# Substitutions in a minibinder against a 3-hydroxyacyl-CoA dehydrogenase family protein

Target sequence: MHELKRVMVVGAGTMGSQIALQTALSGRYGVTLVDTVAGQLDKARAQNQKLLDRSVEKARLTNEQAEQALRRIDHSSDLPESASNADLVIEAVIENIDAKRSVFEELGKHARPDAVLASNSSTIAISRLADITGKPERCCNMHFFHPVTVMQLCEVVRGPKTSDDTVQTAMEFVRSIDRTPVLLKKEIWGFIVNRILFAASEEAMRLLEGGYASAEDIDIAVQKGLNWPMGPFHLLDFSGLDVFYGAMQDRHRLGEGGEAPEVLRRLVEEGRLGRKTGKGFFDYD

Starting binder sequence: PSYFFNVISFFYFYAILAKQFPDWSEDELMQATIQFYDYMKEKGHELDGDEDTTEELMEEFIEMKR

Predicted complex (target, then binder):
């Protein structure tokens, strides 16, 4: 890892504020948290102060460590100026392709030529953002998991134009802030964790549709056999069948998979959306 | 929140409760995890952030269950 001194985080929502805090806690970097909405910056500052106060209360940090972490975070609404001073940028704005492309276009104009430009997106691979910067070889995904100060995992994803140096820098950066990087050597819908979870839910539905077992028995098998805290059908009901159905339709539109299973489509059409409607795969009334 | 976020968060909160209540059955832990989500909604807190921290609400919830 070479000469990273300042990290910019774009987007002061929950993910961005926690990425900034985790970065500042390393003691290795100055951090600039950028948002165009001043109220969002104030909210992020207050939320991070609360997290630090509890960490001090629990003796996870000293008062000095918490004060130093806060001093390392500058809050700004000036993306051009902040980008010109950053060695690494992590974009964490809302999960909207147009919003993220707008940020990456500005990074292309204002970031240093050698800065690493990363996106925290879980659904938008870097190849959809990188070309607008004019420096796609410096772009990758760095997908953190919420809560960032607790969840160790960061998926670092190489785009089709991402250089080896960018990957190495991103991997070393994630380690330097006490998180665990894993490398995806190329893009895939769902990366690693989300893809495995999605595939497990799909397979559960295939077993149900094929008549191999009841939804209840499949859930029991997964709970008792894999030690899942809840089986896939109860998890679908908990999250909302319409939410999973929407994700399947999005994946299909992208050419990454087929249409939703008939059982799911039928339940959604019948208004059986899960716990929120009192009924899904199971009845909760 | 997306399906993935909900599942990952559920596993995370379940693990916290399992550590705090090692004598609870798997079913008790699962139900308590669901109840924690209801508690957050009752407090006006969304899982992906607002004024109160999720950790603070989890500790309040744990104390209520003791």
């Amino acid at each position: 890892m070479h000469e990273l001194k300042r990290v910019m985080v774009v987007g002061a929502g929950t993910m961005g504020s926690q990425i900034a805090l985790q970065t500042a806690l390393s003691g290795r970097y100055g951090v600039t948290l950028v948002d165009t909405v001043a109220g969002q910056l104030d909210k992020a500052r207050a939320q991070n102060q609360k997290l630090l106060d509890r960490s001090v209360e629990k003796a996870r940090l000293t008062n000095e460590q918490a004060e130093q972490a806060l001093r390392r975070i500058d809050h700004s609404s000036d993306l051009p100026e902040s980008a010109s001073n950053a060695d690494l940028v992590i974009e964490a704005v809302i999960e909207n392709i147009d919003a993220k492309r707008s940020v990456f276009e500005e990074l292309g104009k204002h970031a240093r030529p050698d800065a690493v430009l990363a996106s925290n997106s879980s659904t938008i691979a870097i190849s959809r953002l990188a070309d607008i910067t004019g420096k796609p070889e410096r772009c990758c995904n760095m997908h953190f998991f919420h809560p960032v100060t607790v969840m160790q995992l960061c998926e670092v994803v190489r785009g089709p134009k991402t250089s080896d140096d960018t990957v190495q820098t991103a991997m070393e950066f994630v380690r330097s802030i006490d998180r665990t990087p894993v490398l995806l050597k190329k893009e895939i819908w769902g990366f690693i964790v989300n893809r495995i979870l999605f595939a497990a839910s799909e397979e559960a539905m295939r077993l149900l549709e094929g008549g191999y077992a009841s939804a209840e028995d499949i859930d029991i098998a997964v709970q008792k056999g894999l030690n899942w805290p809840m089986g896939p059908f109860h998890l679908l009901d908990f999250s909302g069948l319409d939410v999973f159905y929407g994700a399947m339709q999005d994946r299909h539109r992208l050419g990454e998979g087929g249409e939703a299973p008939e059982v799911l489509r039928r339940l959604v059409e019948e208004g059986r959306l899960g716990r929120k409607t009192g009924k899904g795969f199971f009845d909760y009334d | 929140p997306s399906y993935f976020f909900n599942v990952i968060s559920f596993f995370y909160f379940y693990a916290i409760l399992a550590k705090q209540f090692p004598d609870w059955s798997e079913d008790e832990l699962m139900q308590a995890t669901i109840q924690f989500y209801d508690y957050m909604k009752e407090k006006g807190h969304e899982l992906d952030g607002d004024e109160d921290t999720t950790e603070e609400l989890m500790e309040e919830f744990i104390e209520m269950k003791r």

The target was a 3-hydroxyacyl-CoA dehydrogenase family protein, and the binder had 66 residues in three helices. Helix 1 lay against a largely hydrophobic target surface that included Leu197, Phe198, Trp228, Pro229, Leu235 and Phe238. Helix 2 reached target Lys224 and Met230, while glutamates on helix 3 faced target Arg54, Lys58 and Arg60.

All structures and binding effects came from computer modelling rather than measurement. Each variant was compared with the parent sequence, the best design at that point.

## D52A

Binder Asp52, on helix 3, only grazed target Lys50. The D52A variant was predicted to perform better against the target than the starting sequence.

Ala52 rested against target Lys50 and Leu51, and Lys50 gained a hydrogen bond from binder Thr53 and a salt bridge with binder Glu56. A small nonpolar side chain probably let the helix settle more snugly. D52A was carried forward.

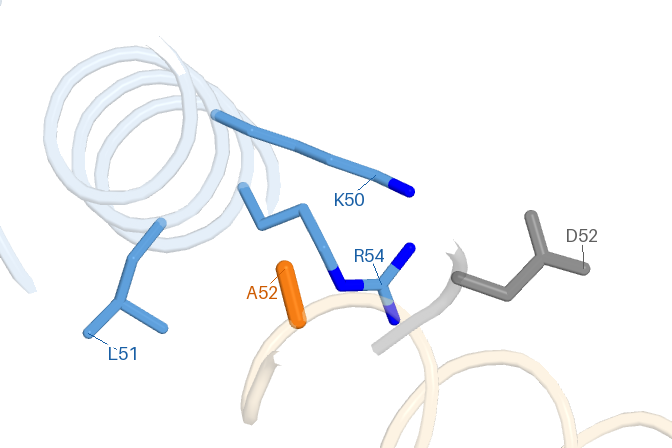
D52A near target Lys50, Leu51 and Arg54, with the old binder overlaid on the new pose (old side chain gray, new orange, target residues blue). In every panel, a dashed line is a polar contact in that particular model; the discussion ignores those that don't recur across predictions.

## F4Y/F11L/L47R

Binder Phe4 contacted target Trp189, Asn194 and Phe198, binder Phe11 met target Trp228, Pro229 and Leu235, and binder Leu47 brushed target His146 from a loop. With F4Y/F11L/L47R, the binder's modelled hold loosened sharply.

No reliable pose emerged. An added hydroxyl or a lost ring may have disturbed helix 1 packing, but the three effects could not be separated.

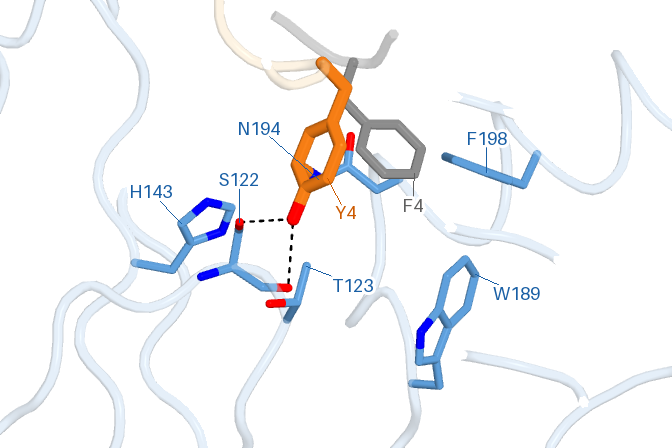
F4Y with target residues including Trp189, Asn194 and Phe198.

## D50G/E59F

Binder loop residue Asp50 touched target Gln47 and paired with target Lys50, while binder Glu59 formed salt bridges with target Arg54 and Lys58. The D50G/E59F substitutions greatly reduced predicted affinity.

The binder could not be placed with confidence. Removing two carboxylates from beside a basic patch was a plausible cause.

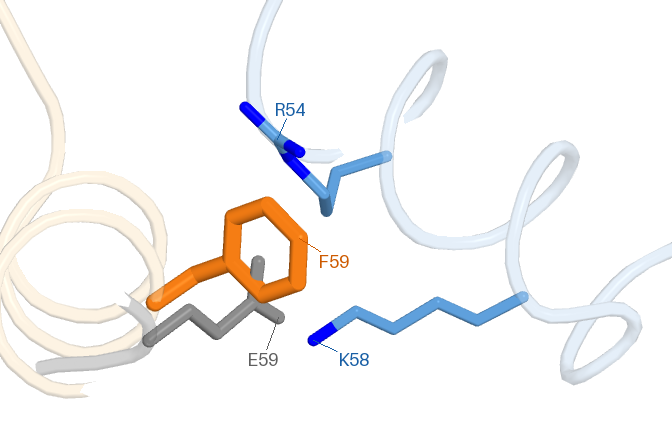
E59F with target Arg54 and Lys58.

## E59L

Binder Glu59, the partner of target Arg54 and Lys58, was changed alone. For E59L, predicted binding was lower.

Leu59 lay against target Arg54 but could form neither salt bridge, and binder Thr53 lost its hydrogen bond to target Lys50. Nonpolar contact apparently did not make up for the missing charge.

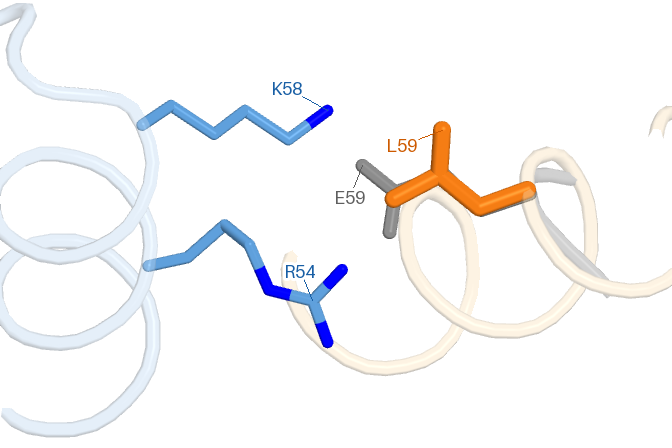
E59L with target Arg54 and Lys58.

## P1Y/Y3V/E56Q

Binder Pro1 skimmed target Val243. Binder Tyr3 hydrogen-bonded to target Ser201 amid Leu236, Ser239 and Phe244, and binder Glu56 paired with target Lys50 and Arg54. Much weaker binding was computed for P1Y/Y3V/E56Q.

Tyr1 found no lasting partner, Val3 touched only target Ala247, and Gln56 scarcely reached target Arg54. Losing both a well-enclosed ring and the salt bridges probably outweighed new packing by binder Phe4 and Asn6.

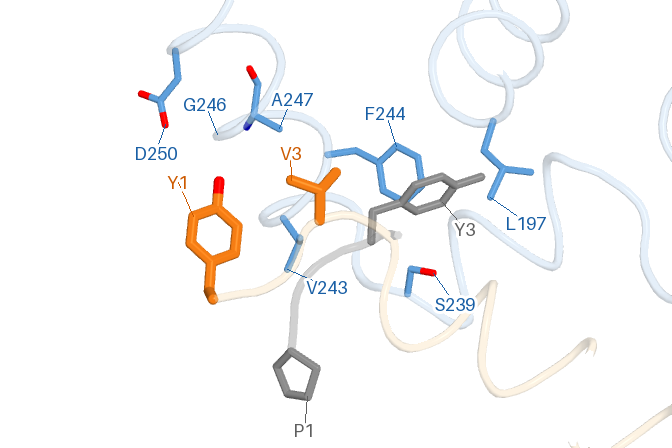
Y3V and P1Y with target residues including Ser239, Val243, Phe244 and Ala247.

## E59W

Tryptophan replaced binder Glu59, which bridged target Arg54 and Lys58. The E59W variant was predicted to perform worse than the parent sequence.

Trp59 made only glancing contact with target Lys58. Binder Glu55 and Glu56 lost salt bridges to target Arg54 and Lys50, respectively, and a backbone hydrogen bond between binder Asp48 and target Thr14 disappeared. As with leucine, bulk seemed a poor replacement for charge.

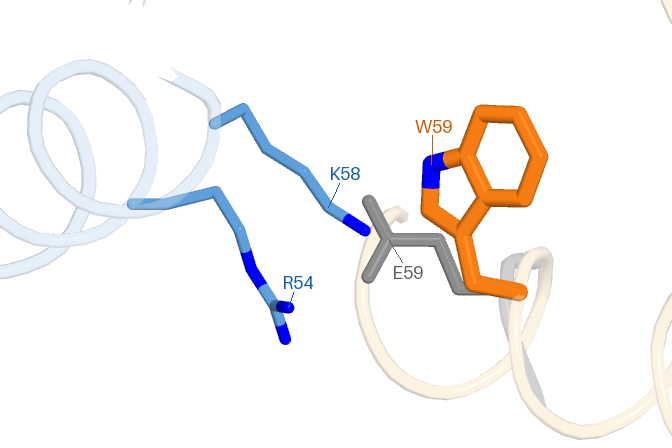
E59W with target Arg54 and Lys58.

## F10M/T53D

Binder Phe10 nestled among target Pro229, Met230, Leu235 and Phe238, and binder Thr53 hydrogen-bonded to target Lys50. With F10M/T53D, the predicted hold on the target loosened greatly.

The bound arrangement was uncertain. Flexible methionine may have filled the site less well than a ring, although T53D could also have contributed.

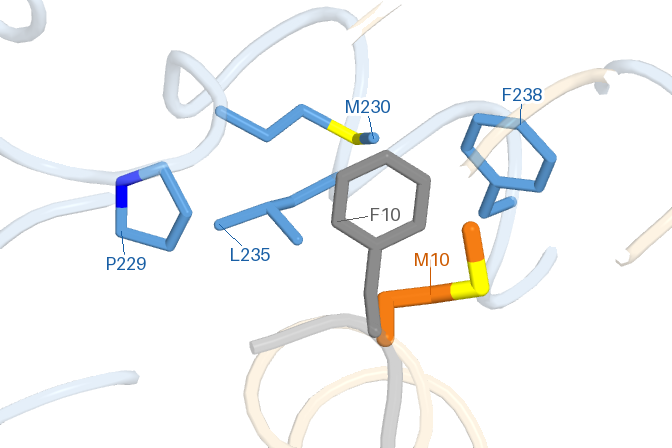
F10M with target Pro229, Met230, Leu235 and Phe238.

## F11V

The ring of binder Phe11 lay against target Trp228, Pro229 and Leu235. The F11V substitution sharply reduced predicted affinity.

This change alone left the binder without a dependable pose. Valine was probably too short to span that surface, and its branched side chain is also less suited to a helix.

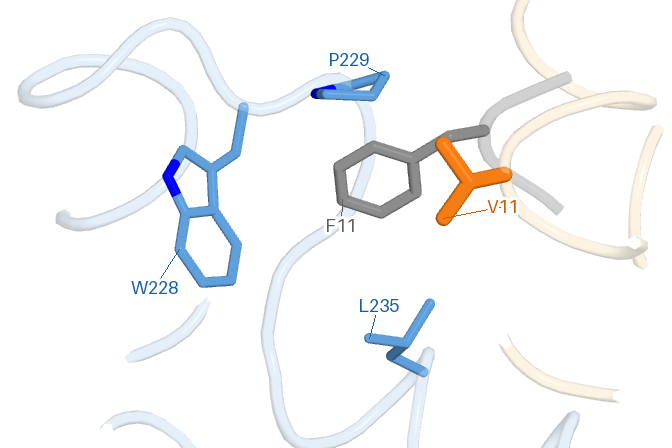
F11V with target Trp228, Pro229 and Leu235.

## D50S

Binder Asp50 contacted target Gln47 and formed a salt bridge with target Lys50. For D50S, computed binding was lower.

Ser50 kept no stable contact. Binder Ala52 slipped off target Lys50 and Leu51, and binder Glu51 left target Pro147, although binder Ile8, Thr53 and Glu59 gained partners. The carboxylate may have helped position the start of helix 3.

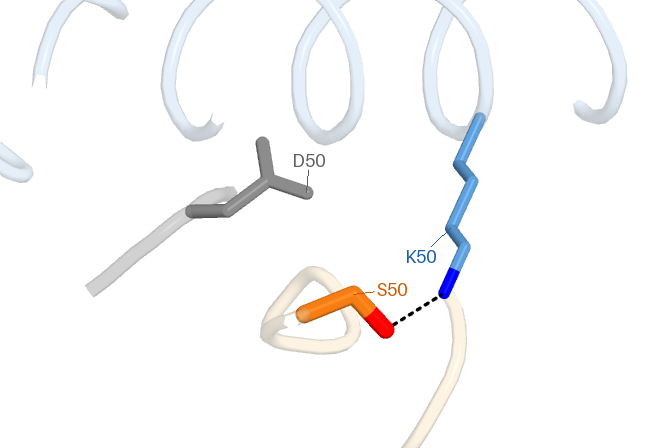
D50S near target Lys50, with the old binder overlaid on the new pose.

## Y12A/E56D/E59Q

Binder Tyr12 touched target Val150, while binder Glu56 and Glu59 together engaged target Lys50, Arg54 and Lys58. The calculation for Y12A/E56D/E59Q gave weaker binding.

Asp56 retained the salt bridges to target Lys50 and Arg54, but Gln59 only brushed Arg54 and Lys58, and Ala12 hardly reached target Met151. Lost charge at position 59 would fit the earlier variants, though it was not isolated here.

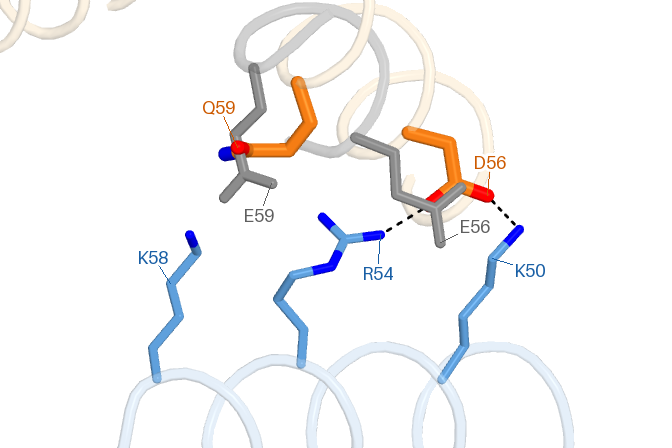
E56D and E59Q with target Lys50, Arg54 and Lys58.

## F4Y/F10D

Binder Phe4 sat against target Trp189, Asn194 and Phe198, and binder Phe10 occupied the patch around target Met230 and Phe238. With F4Y/F10D, the modelled hold became far looser.

No trustworthy pose was obtained. Burying aspartate among nonpolar groups was probably costly, but F4Y was never tested alone and its share remained unknown.

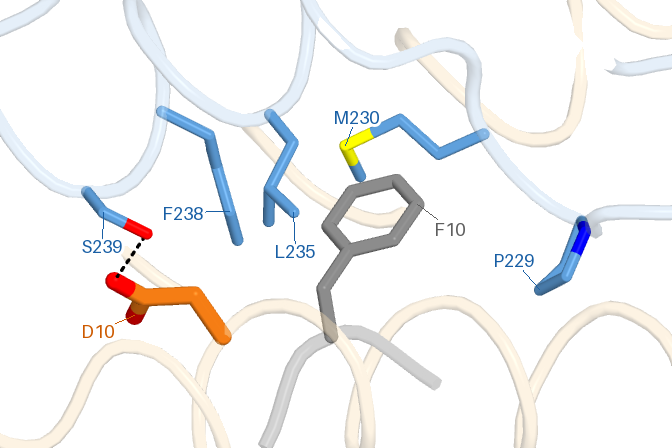
F10D with target Pro229, Met230, Leu235, Phe238 and Ser239.

## E26Q/M30E

On helix 2, binder Glu26 formed a salt bridge with target Lys224, and binder Met30 touched target Met230. The E26Q/M30E substitutions enhanced predicted affinity.

Gln26 hydrogen-bonded to target Lys224 and to the backbone of target Gln223 and Trp228. Glu30 kept the Met230 contact and added a hydrogen bond to Gln223, while binder Asp27 took over the Lys224 salt bridge. Unlike a carboxylate, an amide can donate hydrogen bonds, which may have enabled this richer network. Both substitutions joined the parent sequence.

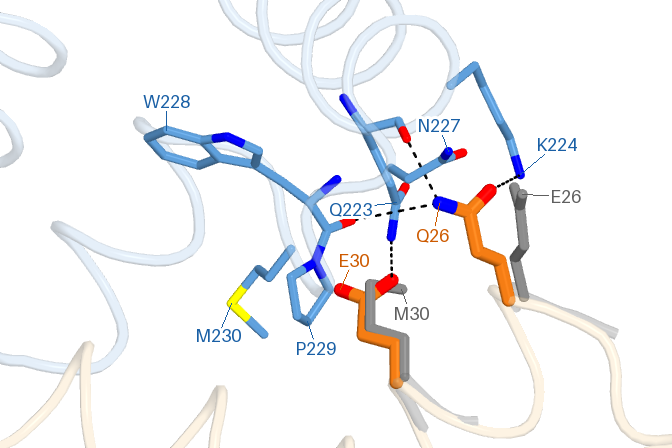
E26Q and M30E with target residues including Gln223, Lys224, Trp228 and Met230.

## F5S/E30Y/E51Q

Binder Phe5 contacted target His146, and binder Glu30 engaged target Gln223 and Met230. Binder Glu51 hydrogen-bonded to target Gln18 and touched target Leu51 and Pro147. For F5S/E30Y/E51Q, predicted binding was lower.

Ser5 lost contact, Tyr30 kept only target Met230, and Gln51 moved its hydrogen bond to target Thr149. Binder Tyr3 also shifted, losing its bond to target Ser201. Any of these changes could have mattered.

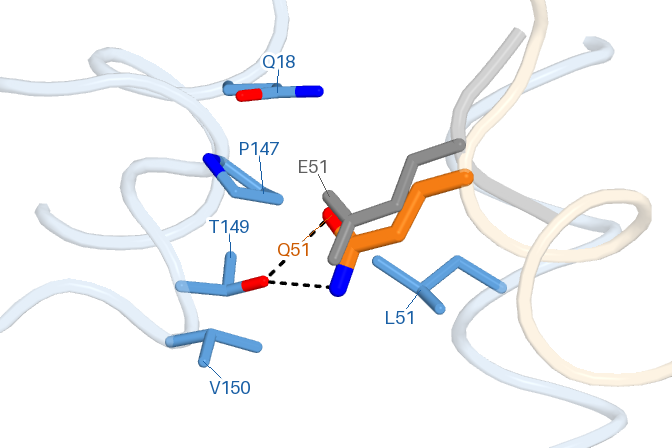
E51Q with target Gln18, Leu51, Pro147, Thr149 and Val150.

## Y14M

Binder Tyr14 rested on target Pro229. Far weaker binding was computed for Y14M.

Met14 still touched Pro229, so the direct contact did not explain the size of the drop. Binder Gln26 lost hydrogen bonds to target Gln223 and Lys224, suggesting that tyrosine had supported that network.

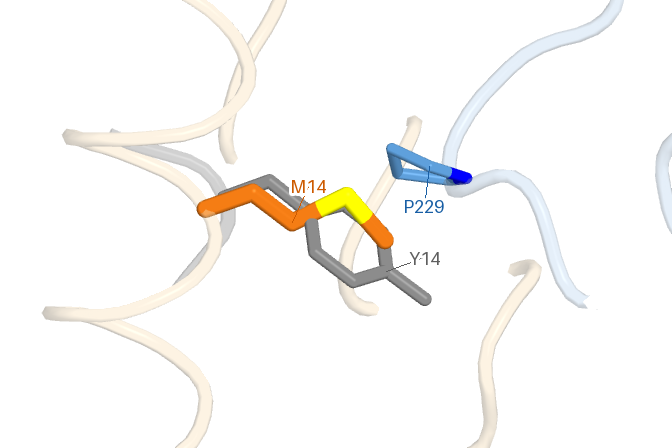
Y14M with target Pro229.

## Y3Q/Y37R

Binder Tyr3 bonded to target Ser201 and lay against target Leu236, Ser239 and Phe244, while binder Tyr37 met target Phe238. The Y3Q/Y37R variant was predicted to perform far worse than the parent sequence.

Its placement was unresolved. Flexible polar side chains probably could not reproduce the packing of the two rings.

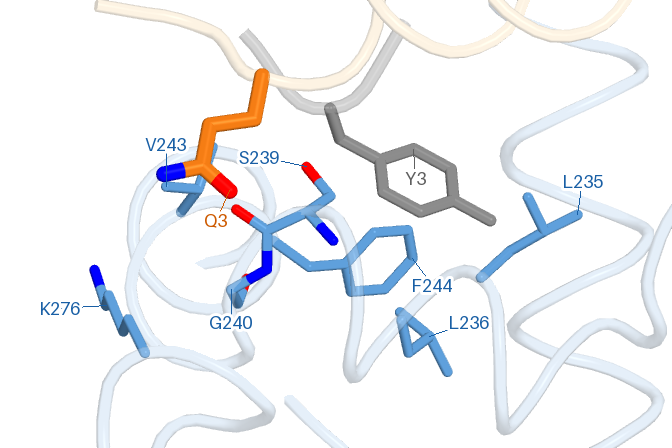
Y3Q near target Leu236, Ser239 and Phe244, with the variant overlaid on the earlier design's pose.

## N6V/Y12R/Y37F

Binder Asn6 hydrogen-bonded to target Ser239, binder Tyr12 contacted target Pro147 and Val150, and binder Tyr37 touched target Phe238. With N6V/Y12R/Y37F, the predicted hold tightened.

Val6, Phe37 and Ile34 of the binder all met target Phe238, and binder Arg12 kept the Pro147 contact. A more hydrophobic cluster around Phe238 may have outweighed the lost hydrogen bond and binder Phe4's departure from target Trp189. No substitution could be credited alone, and all three were kept.

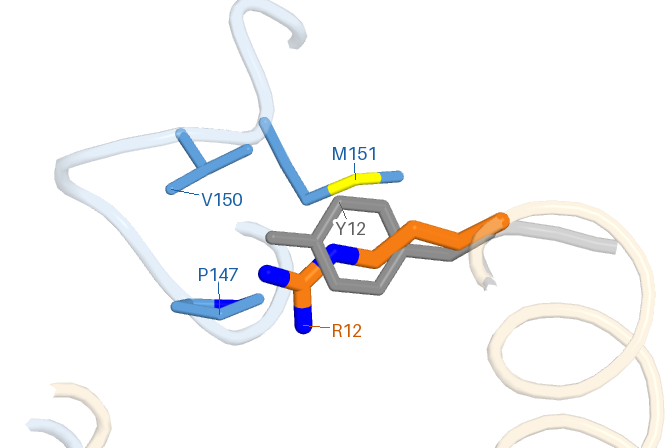
Y12R with target Pro147, Val150 and Met151.

## N6V/Y12R/E26Q/M30E/Y37F/D52A

The best design overall combined these six substitutions. It was predicted to bind far better than the starting sequence, with a confidently modelled interface.

Final binder sequence: PSYFFVVISFFRFYAILAKQFPDWSQDELEQATIQFFDYMKEKGHELDGDEATTEELMEEFIEMKR

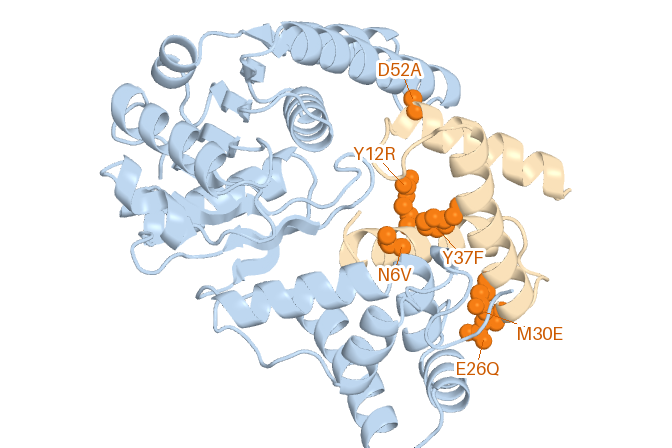
The final complex, with the target pale blue, the binder pale orange and side chains that differ from the start as orange spheres.

## What this target wants from a binder

The predictions favored an aromatic face on binder helix 1. Single substitutions supported keeping Phe11 and Tyr14 beside target Pro229, whereas the case for Tyr3, Phe4 and Phe10 rested on combined changes. Around target Phe238, the preferred design placed nonpolar Val6, Ile34 and Phe37. Near target Gln223 and Lys224, it used the hydrogen-bonding pair Gln26 and Glu30.

Opposite target Lys50, Arg54 and Lys58, the predictions favored acidic binder residues, most clearly Asp50 and Glu59, with a small alanine at position 52 where the helix met target Leu51. They argued against shrinking the central rings, putting charge into the hydrophobic patch, or exchanging salt-bridging carboxylates for neutral side chains.